# Substitutions in a minibinder against a *Rhizobium* beta-lactamase hydrolase domain-containing protein

The target is a beta-lactamase hydrolase domain-containing protein from unclassified *Rhizobium*.

Target sequence: MHQIDTNYFVSGQISAEQLAALKDAGFSAVCCMRPDGEGFGQTPFAEIEAAAKALGMKAYYLPVAGGSVPMQHASTLKALLRAEKGKILGYCASGNRSSMLYQLARQAAA

Starting minibinder: QRLFIKKEGNKLKIYNEKGIQVMFFDINKFTKDDLADLFMAIKYFSKSKKLKRLRKKFGKEAEGDDYKEILKEFLRLLQ

A model of the two together, with the target as the first chain:
């Protein structure tokens, strides 16, 4: 897990079991930026969303295929960055797409 | 807004203007998706005409199975 900015962190793929530790560390939201079915054995977003809900955390699905960063997701991420009070984890296979989307969100118009 | 690329041993690192590393690549474990992500970072955030030209030169070929050869050529020309 890598800190990209004050309240934004990125990582590779997470599992549902990791959500409790994230909540304990002050995370209020996770953003799945990895399309479902991308990798072998990948935890589906539905499992992450269910675990987040059980813990009172929010989960968002903002899929970014390799080599693609849709501008619609940049504006959506910017809006949720303004709304969330805690730390936010963006994840994909490695965290690199999640970091790139954050850079686009910083440039997106309000 | 501006990102900078450095090769340090087997790692390809991308930094922001504040010197914070924001992208992370291991050359020895480099995947086709990593190359696509690197080229998108160059497309949207690099101000280097050299890097953008290199990305354009190899962009279509990076979608094929020869992505490892494309990475080797890119790294050779990056220096």
């Amino acid at each position: 897990m890598h800190q990209i900015d004050t309240n934004y962190f990125v990582s590779g793929q997470i599992s549902a079991e990791q959500l409790a530790a994230l909540k304990d560390a002050g995370f209020s939201a996770v953003c799945c930026m990895r399309p479902d079915g991308e990798g072998f054995g990948q935890t589906p977003f539905a499992e992450i969303e269910a675990a987040a809900k059980a813990l009172g955390m929010k989960a968002y699905y903002l899929p970014v295929a390799g080599g693609s960063v849709p501008m619609q997701h940049a504006s959506t991420l910017k809006a949720l960055l303004r709304a969330e009070k805690g730390k936010i984890l963006g994840y994909c296979a490695s965290g690199n797409r999640s970091s790139m989307l954050y850079q686009l969100a910083r440039q997106a118009a309000a | 807004q501006r990102l900078f690329i450095k090769k340090e041993g087997n790692k390809l690192k991308i930094y922001n203007e504040k010197g914070i590393q924001v992208m992370f690549f291991d050359i020895n474990k480099f995947t086709k998706d990593d190359l696509a992500d690197l080229f998108m970072a160059i497309k949207y955030f690099s101000k280097s005409k050299k890097l953008k030209r290199l990305r354009k030169k190899f962009g279509k070929e990076a979608e094929g199975d020869d992505y490892k050869e494309i990475l080797k050529e890119f790294l050779r020309l990056l220096q």

Every structure here is a computed model, and whether a change helped or hurt binding was likewise judged by computation, not by experiment.

## Strand 3 beside the target's Asn96

The first mutant carried p.Phe24Trp and p.Phe25Asn on the binder's strand 3, plus p.Ala41Met on helix 1. Computed binding went down, so the parent sequence stayed as it was. Trp24 kept Phe24's packing on target His2 and Ile4, added Val10, and held the backbone hydrogen bond to Asn96. Met41 gained packing on Met100, but binder Phe45 lost its own contact there. Asn25 kept only a trace of Phe25's packing on Asn96, perhaps because a small polar side chain offers less surface than an aromatic ring.

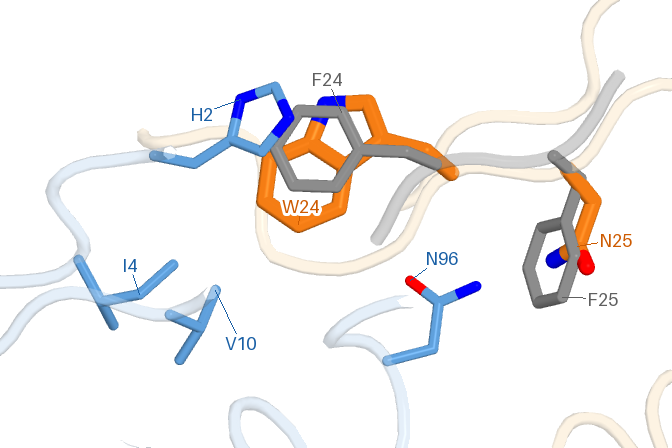
Close-up of p.Phe24Trp and p.Phe25Asn with target His2, Ile4, Val10 and Asn96; the old side chains are gray, the new ones orange and the target's residues blue. In every panel, a dashed line is a polar contact in that particular model; some don't hold up in repeat predictions, and the text doesn't count them.

## Helix 1 along the glycine loop

The next mutant combined p.Asp33Gln and p.Ala36Phe on helix 1 with p.Asp66Lys in a distant loop. It came out ahead in the prediction, and all three substitutions were carried forward. Asp33 had sat near target Glu38, a pairing of like charges; Gln33 packed on Arg97 instead. Ala36 had only grazed Gly66 and Gly67, whereas Phe36 packed on Gly66. Residue 66 met no target residue in either form. Relief of the charge repulsion may have contributed, though the three effects cannot be separated.

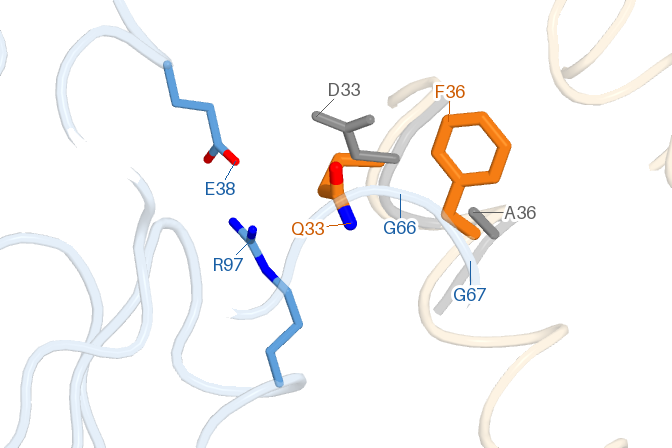
Close-up of p.Asp33Gln and p.Ala36Phe with target Glu38, Gly66, Gly67 and Arg97.

## Position 24 on strand 3

Another mutant joined p.Phe24Pro to p.Lys43His on helix 1 and p.Leu51Asp on helix 2. It scored far below the parent sequence, which was kept. Phe24 had made a backbone hydrogen bond to target Asn96, Lys43 had only brushed Gly67, and Leu51 had no target contact. The model found no reliable placement for this mutant, so its contacts cannot be compared. Proline lacks a backbone N–H and often disrupts strands, which may be part of the problem.

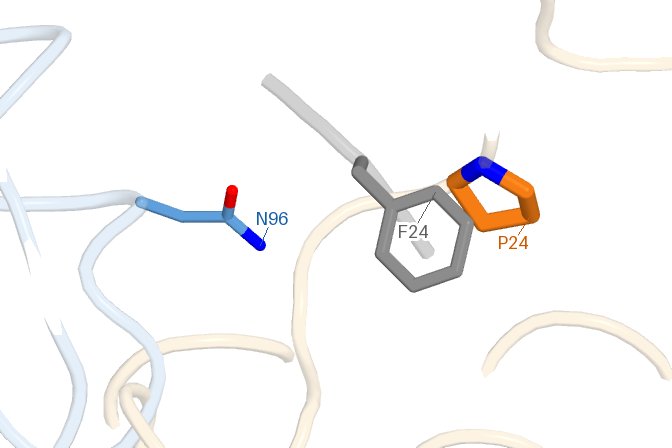
Close-up of p.Phe24Pro, laid onto the earlier design's pose, with target Asn96.

Position 24 changed again in a mutant with p.Phe24Asn and p.Ala41Val. It was predicted to bind more tightly than its parent, and both substitutions were kept. Asn24 retained the backbone hydrogen bond to target Asn96. Val41 lost Ala41's marginal touch on Met100, while binder Val22 and Met40 gave up packing on Gln103 and Ser68. A bond made by the backbone can survive a change of side chain, but nothing in the contacts accounts for the gain.

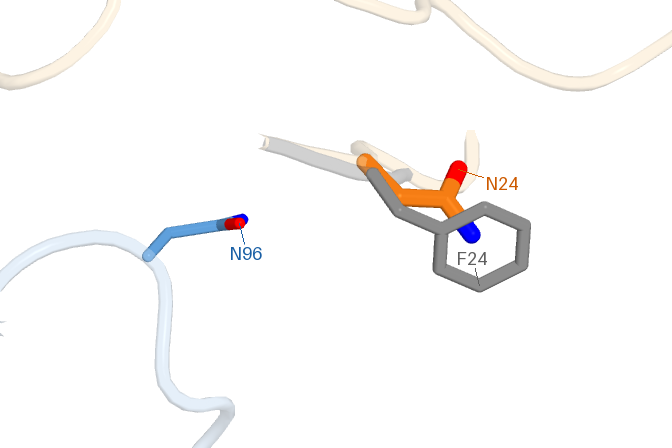
Close-up of p.Phe24Asn with target Asn96.

Next came p.Asn24Pro, paired with p.Leu77Asn on helix 3. The pair was predicted to be strongly deleterious and was dropped. Asn24 had supplied the backbone hydrogen bond to target Asn96; Leu77 had touched nothing on the target. Again the modelled complex was too uncertain to read contacts from. Proline's missing N–H and rigid backbone are plausible culprits, but the companion substitution leaves this unproven.

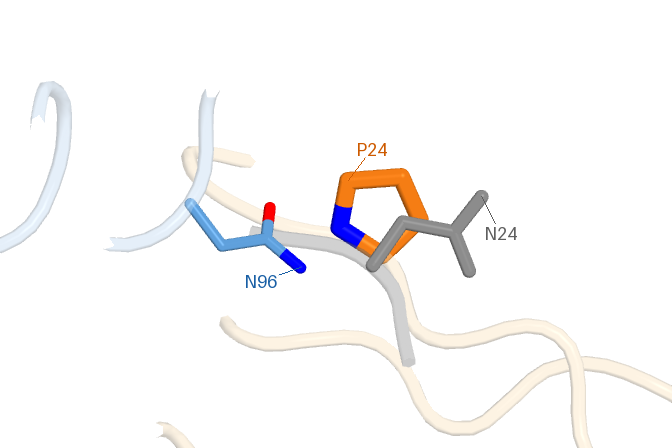
Close-up of p.Asn24Pro with target Asn96.

## Phe25, Phe45 and the N-terminal loops

This mutant held p.Phe25Asp on strand 3 and p.Phe45Met on helix 1. Computed binding fell sharply, and the parent sequence remained. Phe25 had packed on target Asn96, and Phe45 on Gln103, Leu104 and Gln107. With no dependable pose for the mutant, the new contacts are unknown. Both substitutions remove an aromatic ring, and Asp25 also adds a charge, so lost packing is a reasonable inference.

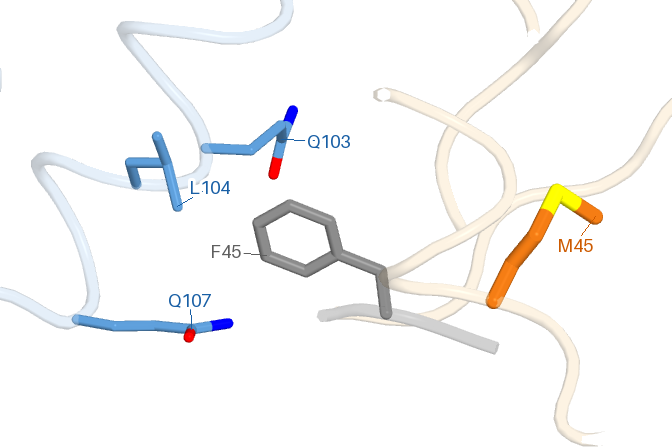
Close-up of p.Phe45Met with target Gln103, Leu104 and Gln107.

In the following mutant, p.Ile20Ser in a loop accompanied p.Phe25Val. It was predicted to bind far more weakly and was set aside. The whole binder shifted on the target. Ser20 formed a hydrogen bond to target Gln103, where Ile20 had lightly touched Gln3 and Ile4, and Val25 hardly reached Asn96. Binder Gln1 and Asn16 gained hydrogen bonds to Gln107 and Gln103, but Lys18 came near Arg106, another positive charge. Gln21 lost its backbone hydrogen bond to His2, and Val22 lost both its packing on Ile4 and its backbone hydrogen bond to Ser99. The new polar contacts apparently did not repay those losses.

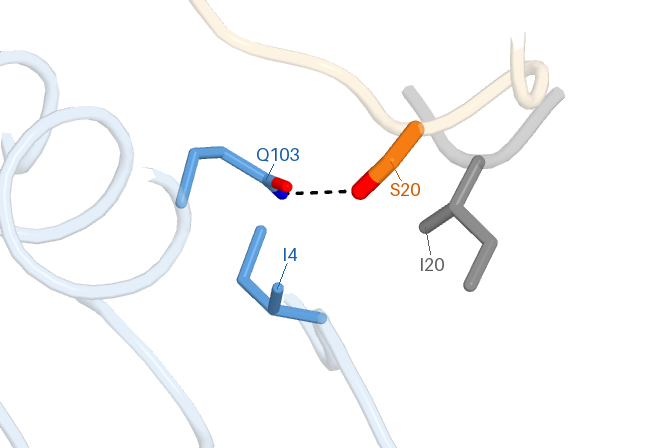
Close-up of p.Ile20Ser, the old binder laid onto the new pose, with target Ile4 and Gln103.

Three helix 1 substitutions came together next: p.Phe36Pro, p.Met40Gln and p.Phe45Trp. This mutant scored below the parent sequence, which stood. Pro36 kept only a glancing touch on target Gly67, where Phe36 had packed on Gly66 and Gly67. Gln40 hydrogen-bonded to the backbone of Gly67 but lost Met40's packing on Met100. Trp45 held Gln103 and Leu104, added Met100, and exchanged packing on Gln107 for a hydrogen bond. Binder Asp37 gained a hydrogen bond to Gly67's backbone, Gln33 lost one to Gly66's, and Tyr44 left Leu104. Less nonpolar surface at positions 36 and 40 may explain the drop.

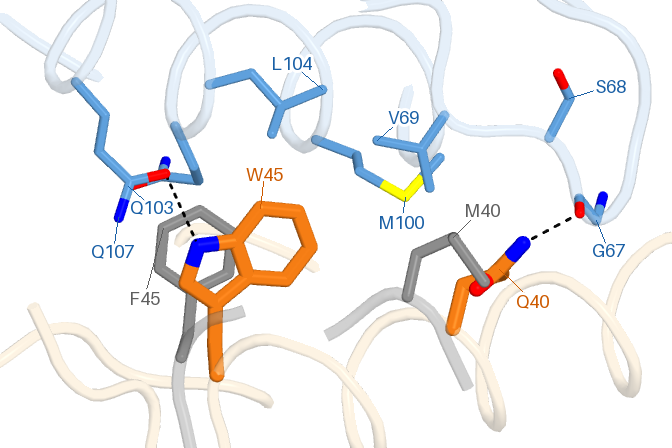
Close-up of p.Phe45Trp and p.Met40Gln with target Gly67, Ser68, Val69, Met100, Gln103, Leu104 and Gln107.

A further mutant carried p.Leu3Val and p.Ile20Trp in the loops, with p.Phe25Arg on strand 3. It fell far behind in the prediction, leaving the parent sequence unchanged. Leu3 had packed on target Gln103, Ile20 had lightly touched Gln3 and Ile4, and Phe25 had packed on Asn96. No trustworthy pose emerged. Arg25 replaces a nonpolar ring with a charged chain, a likely handicap, but the three effects are entangled.

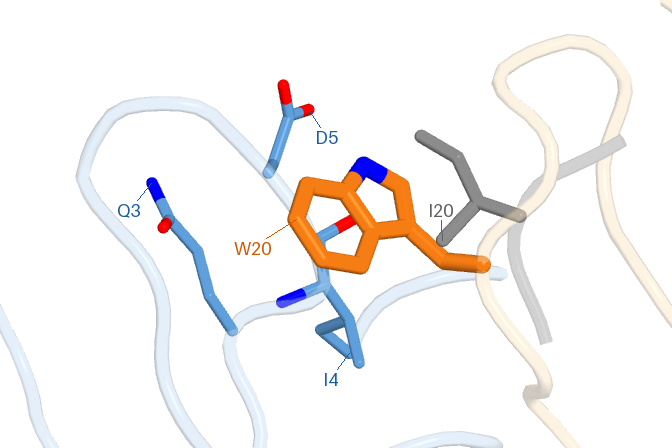
Close-up of p.Ile20Trp with target Gln3, Ile4 and Asp5.

## Met40 on helix 1 and Val22 on strand 3

Here p.Phe36Leu and p.Met40Lys changed helix 1, and p.Lys7Gln changed strand 1. The mutant was predicted to be deleterious, and the parent sequence was retained. Leu36 still packed on target Gly66 and Gly67. Lys40 stayed on Val69 and Met100 but lost Gly67, and residue 7 met nothing before or after. A charged lysine probably suits these nonpolar neighbors less well than methionine.

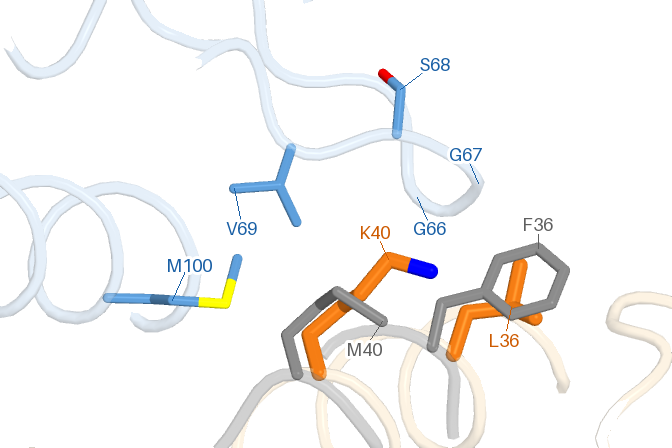
Close-up of p.Met40Lys and p.Phe36Leu with target Gly66, Gly67, Ser68, Val69 and Met100.

The mutant after that combined p.Val22Ile on strand 3, p.Ile14Val on strand 2 and p.Leu51Asp on helix 2. It came out behind, so none of the three was adopted. Ile22 kept Val22's packing on target Ile4 and its backbone hydrogen bond to Ser99, and added packing on Gln103. Binder Asp37 also packed on Arg97. Positions 14 and 51 lay off the target throughout. The contacts, if anything richer, do not explain the result.

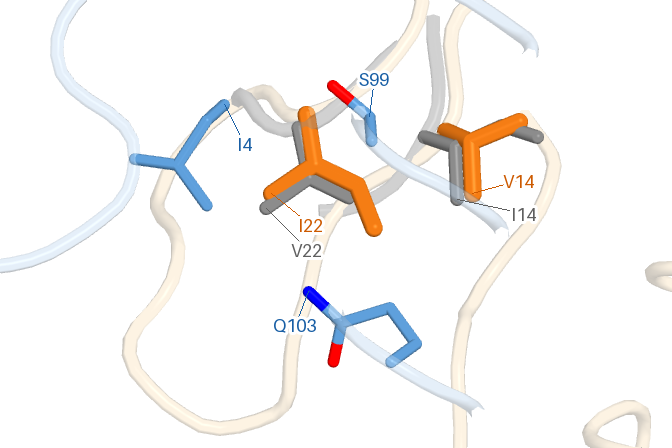
Close-up of p.Val22Ile and p.Ile14Val with target Ile4, Ser99 and Gln103.

## Positions away from the target

One mutant changed only residues remote from the interface: p.Ser46Thr in a loop, p.Gly59Ala on helix 2 and p.Leu77Asn on helix 3. Computed binding went up, and this sequence became the parent. None of these residues contacted the target before or after, so the interface offers no explanation. Alanine generally favors helix more than glycine does, so a steadier binder fold is possible.

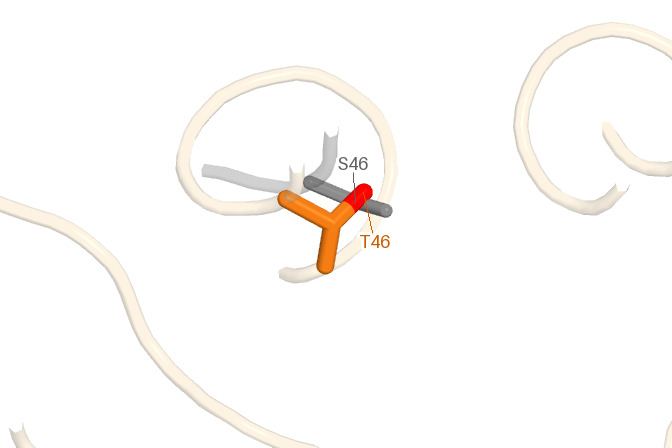
Close-up of p.Ser46Thr, with no target residue close enough to be drawn.

## Loop, strand and helix together

Next, p.Leu3Tyr in the N-terminal loop was joined by p.Phe36Tyr and p.Tyr44Ile on helix 1. The mutant was predicted to bind much more weakly and was not kept. Tyr3 packed on target Gln103 as Leu3 had, and added a hydrogen bond. Tyr36 kept Gly66 but lost Gly67, while Ile44 still packed on Leu104. Binder Val22 moved from Ile4 to Gln103, and Gln33 left Ala65. These modest changes do not account for so large a drop.

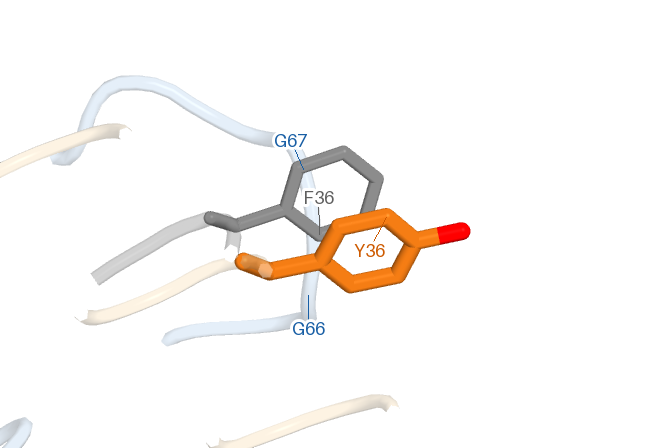
Close-up of p.Phe36Tyr with target Gly66 and Gly67.

Then p.Asn24Pro was paired with p.Lys47Phe in a loop. The mutant scored far below its parent, which was retained. Asn24's backbone hydrogen bond to target Asn96 was at stake, while Lys47 had no target contact. The model could not place the mutant with confidence. The outcome fits proline's poor match to a hydrogen-bonded strand, though Phe47 may also have mattered.

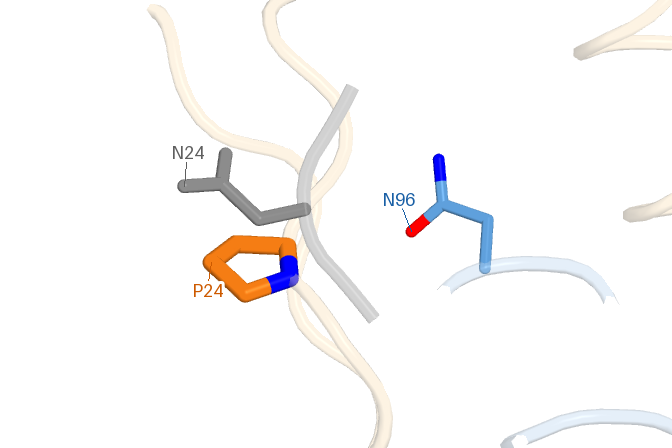
Close-up of p.Asn24Pro with target Asn96.

Two remote substitutions followed, p.Leu51Asp on helix 2 and p.Lys68Asp on helix 3. Together they were predicted to be deleterious, and neither was kept. Neither position touched the target in either form, so the contacts are silent. Replacing nonpolar leucine with a charged residue may have unsettled the binder itself.

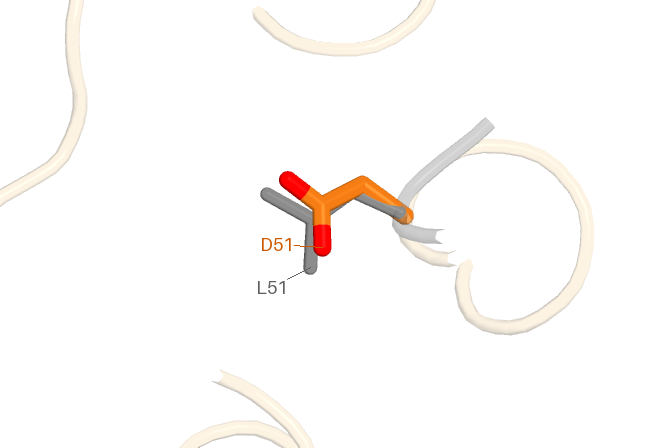
Close-up of p.Leu51Asp, with no target residue close enough to be drawn.

The next mutant had p.Leu3Arg in the loop, p.Phe25Asn on strand 3 and p.Asp37Val on helix 1. Its computed binding was far worse, and the parent sequence held. Leu3 had packed on target Gln103 and Phe25 on Asn96, while Asp37 had lightly touched Asn96, Arg97 and Met100. The mutant's pose was too uncertain to interpret. Val37 removes a negative charge near Arg97, one possible cost among three.

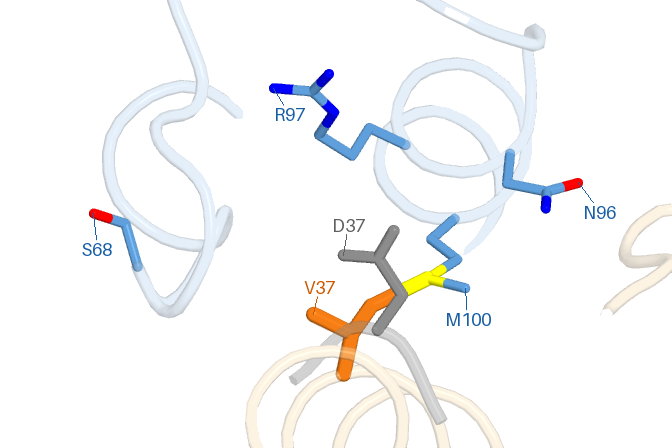
Close-up of p.Asp37Val with target Ser68, Asn96, Arg97 and Met100.

Finally, p.Leu3Tyr and p.Ile20Ser in the loops were combined with p.Phe45Asn on helix 1. This mutant, too, came out far behind and was rejected. Tyr3 exchanged packing on target Gln103 for a hydrogen bond, and Ser20 lost Ile20's light touch on Gln3 and Ile4. Asn45 made none of Phe45's contacts with Gln103, Leu104 and Gln107. Binder Phe36 moved from Gly66 to Ser68, and Gln33 left Ala65. Asparagine is probably too small and polar to replace the ring at position 45.

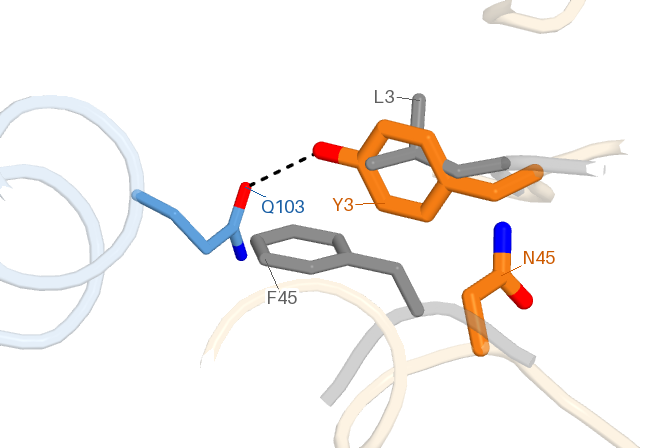
Close-up of p.Phe45Asn and p.Leu3Tyr, the old binder laid onto the new pose, with target Gln103.

The best sequence overall was therefore the mutant that introduced p.Ser46Thr, p.Gly59Ala and p.Leu77Asn on top of the earlier gains. It is predicted to bind far more tightly than the starting design.

Final design: QRLFIKKEGNKLKIYNEKGIQVMNFDINKFTKQDLFDLFMVIKYFTKSKKLKRLRKKFAKEAEGDKYKEILKEFLRNLQ

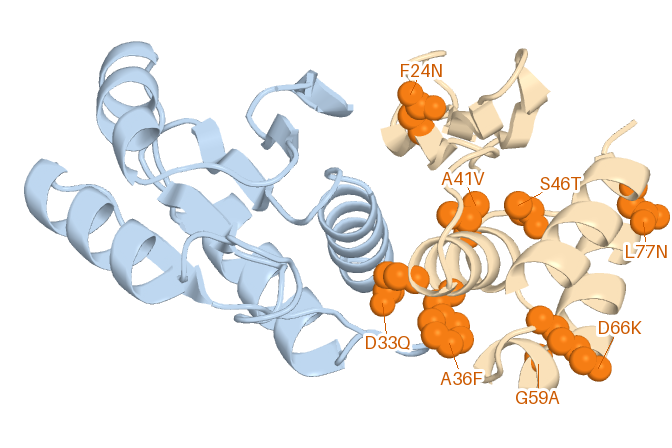
The whole final complex, with the target pale blue, the binder pale orange and the side chains that differ from the start as orange spheres.

## What this target wants from a binder

The predictions favor a strand that hydrogen-bonds through its backbone to target Asn96 and Ser99, beside a helix that covers the glycine loop and the Met100–Gln107 helix. At position 24, asparagine served well and tryptophan did not, although both kept the backbone bond. Proline did badly there every time, always with companion substitutions.

Phe25 and Phe45 look best left aromatic and nonpolar: every replacement tried came in a losing mutant, including tryptophan at 45. Phe36 appears to suit the glycines, and Met40 the nonpolar surface of Val69 and Met100. Leu3 against Gln103 also seems worth keeping, though its replacements were never tested alone.

Charge needs care. An uncharged Gln33 avoids target Glu38, while Asp37 near Arg97 is a sensible acid to retain. Extra hydrogen bonds did not reliably offset lost packing. Away from the interface, p.Leu51Asp appeared only in losing mutants, while the final trio of remote substitutions helped for reasons the contacts do not show.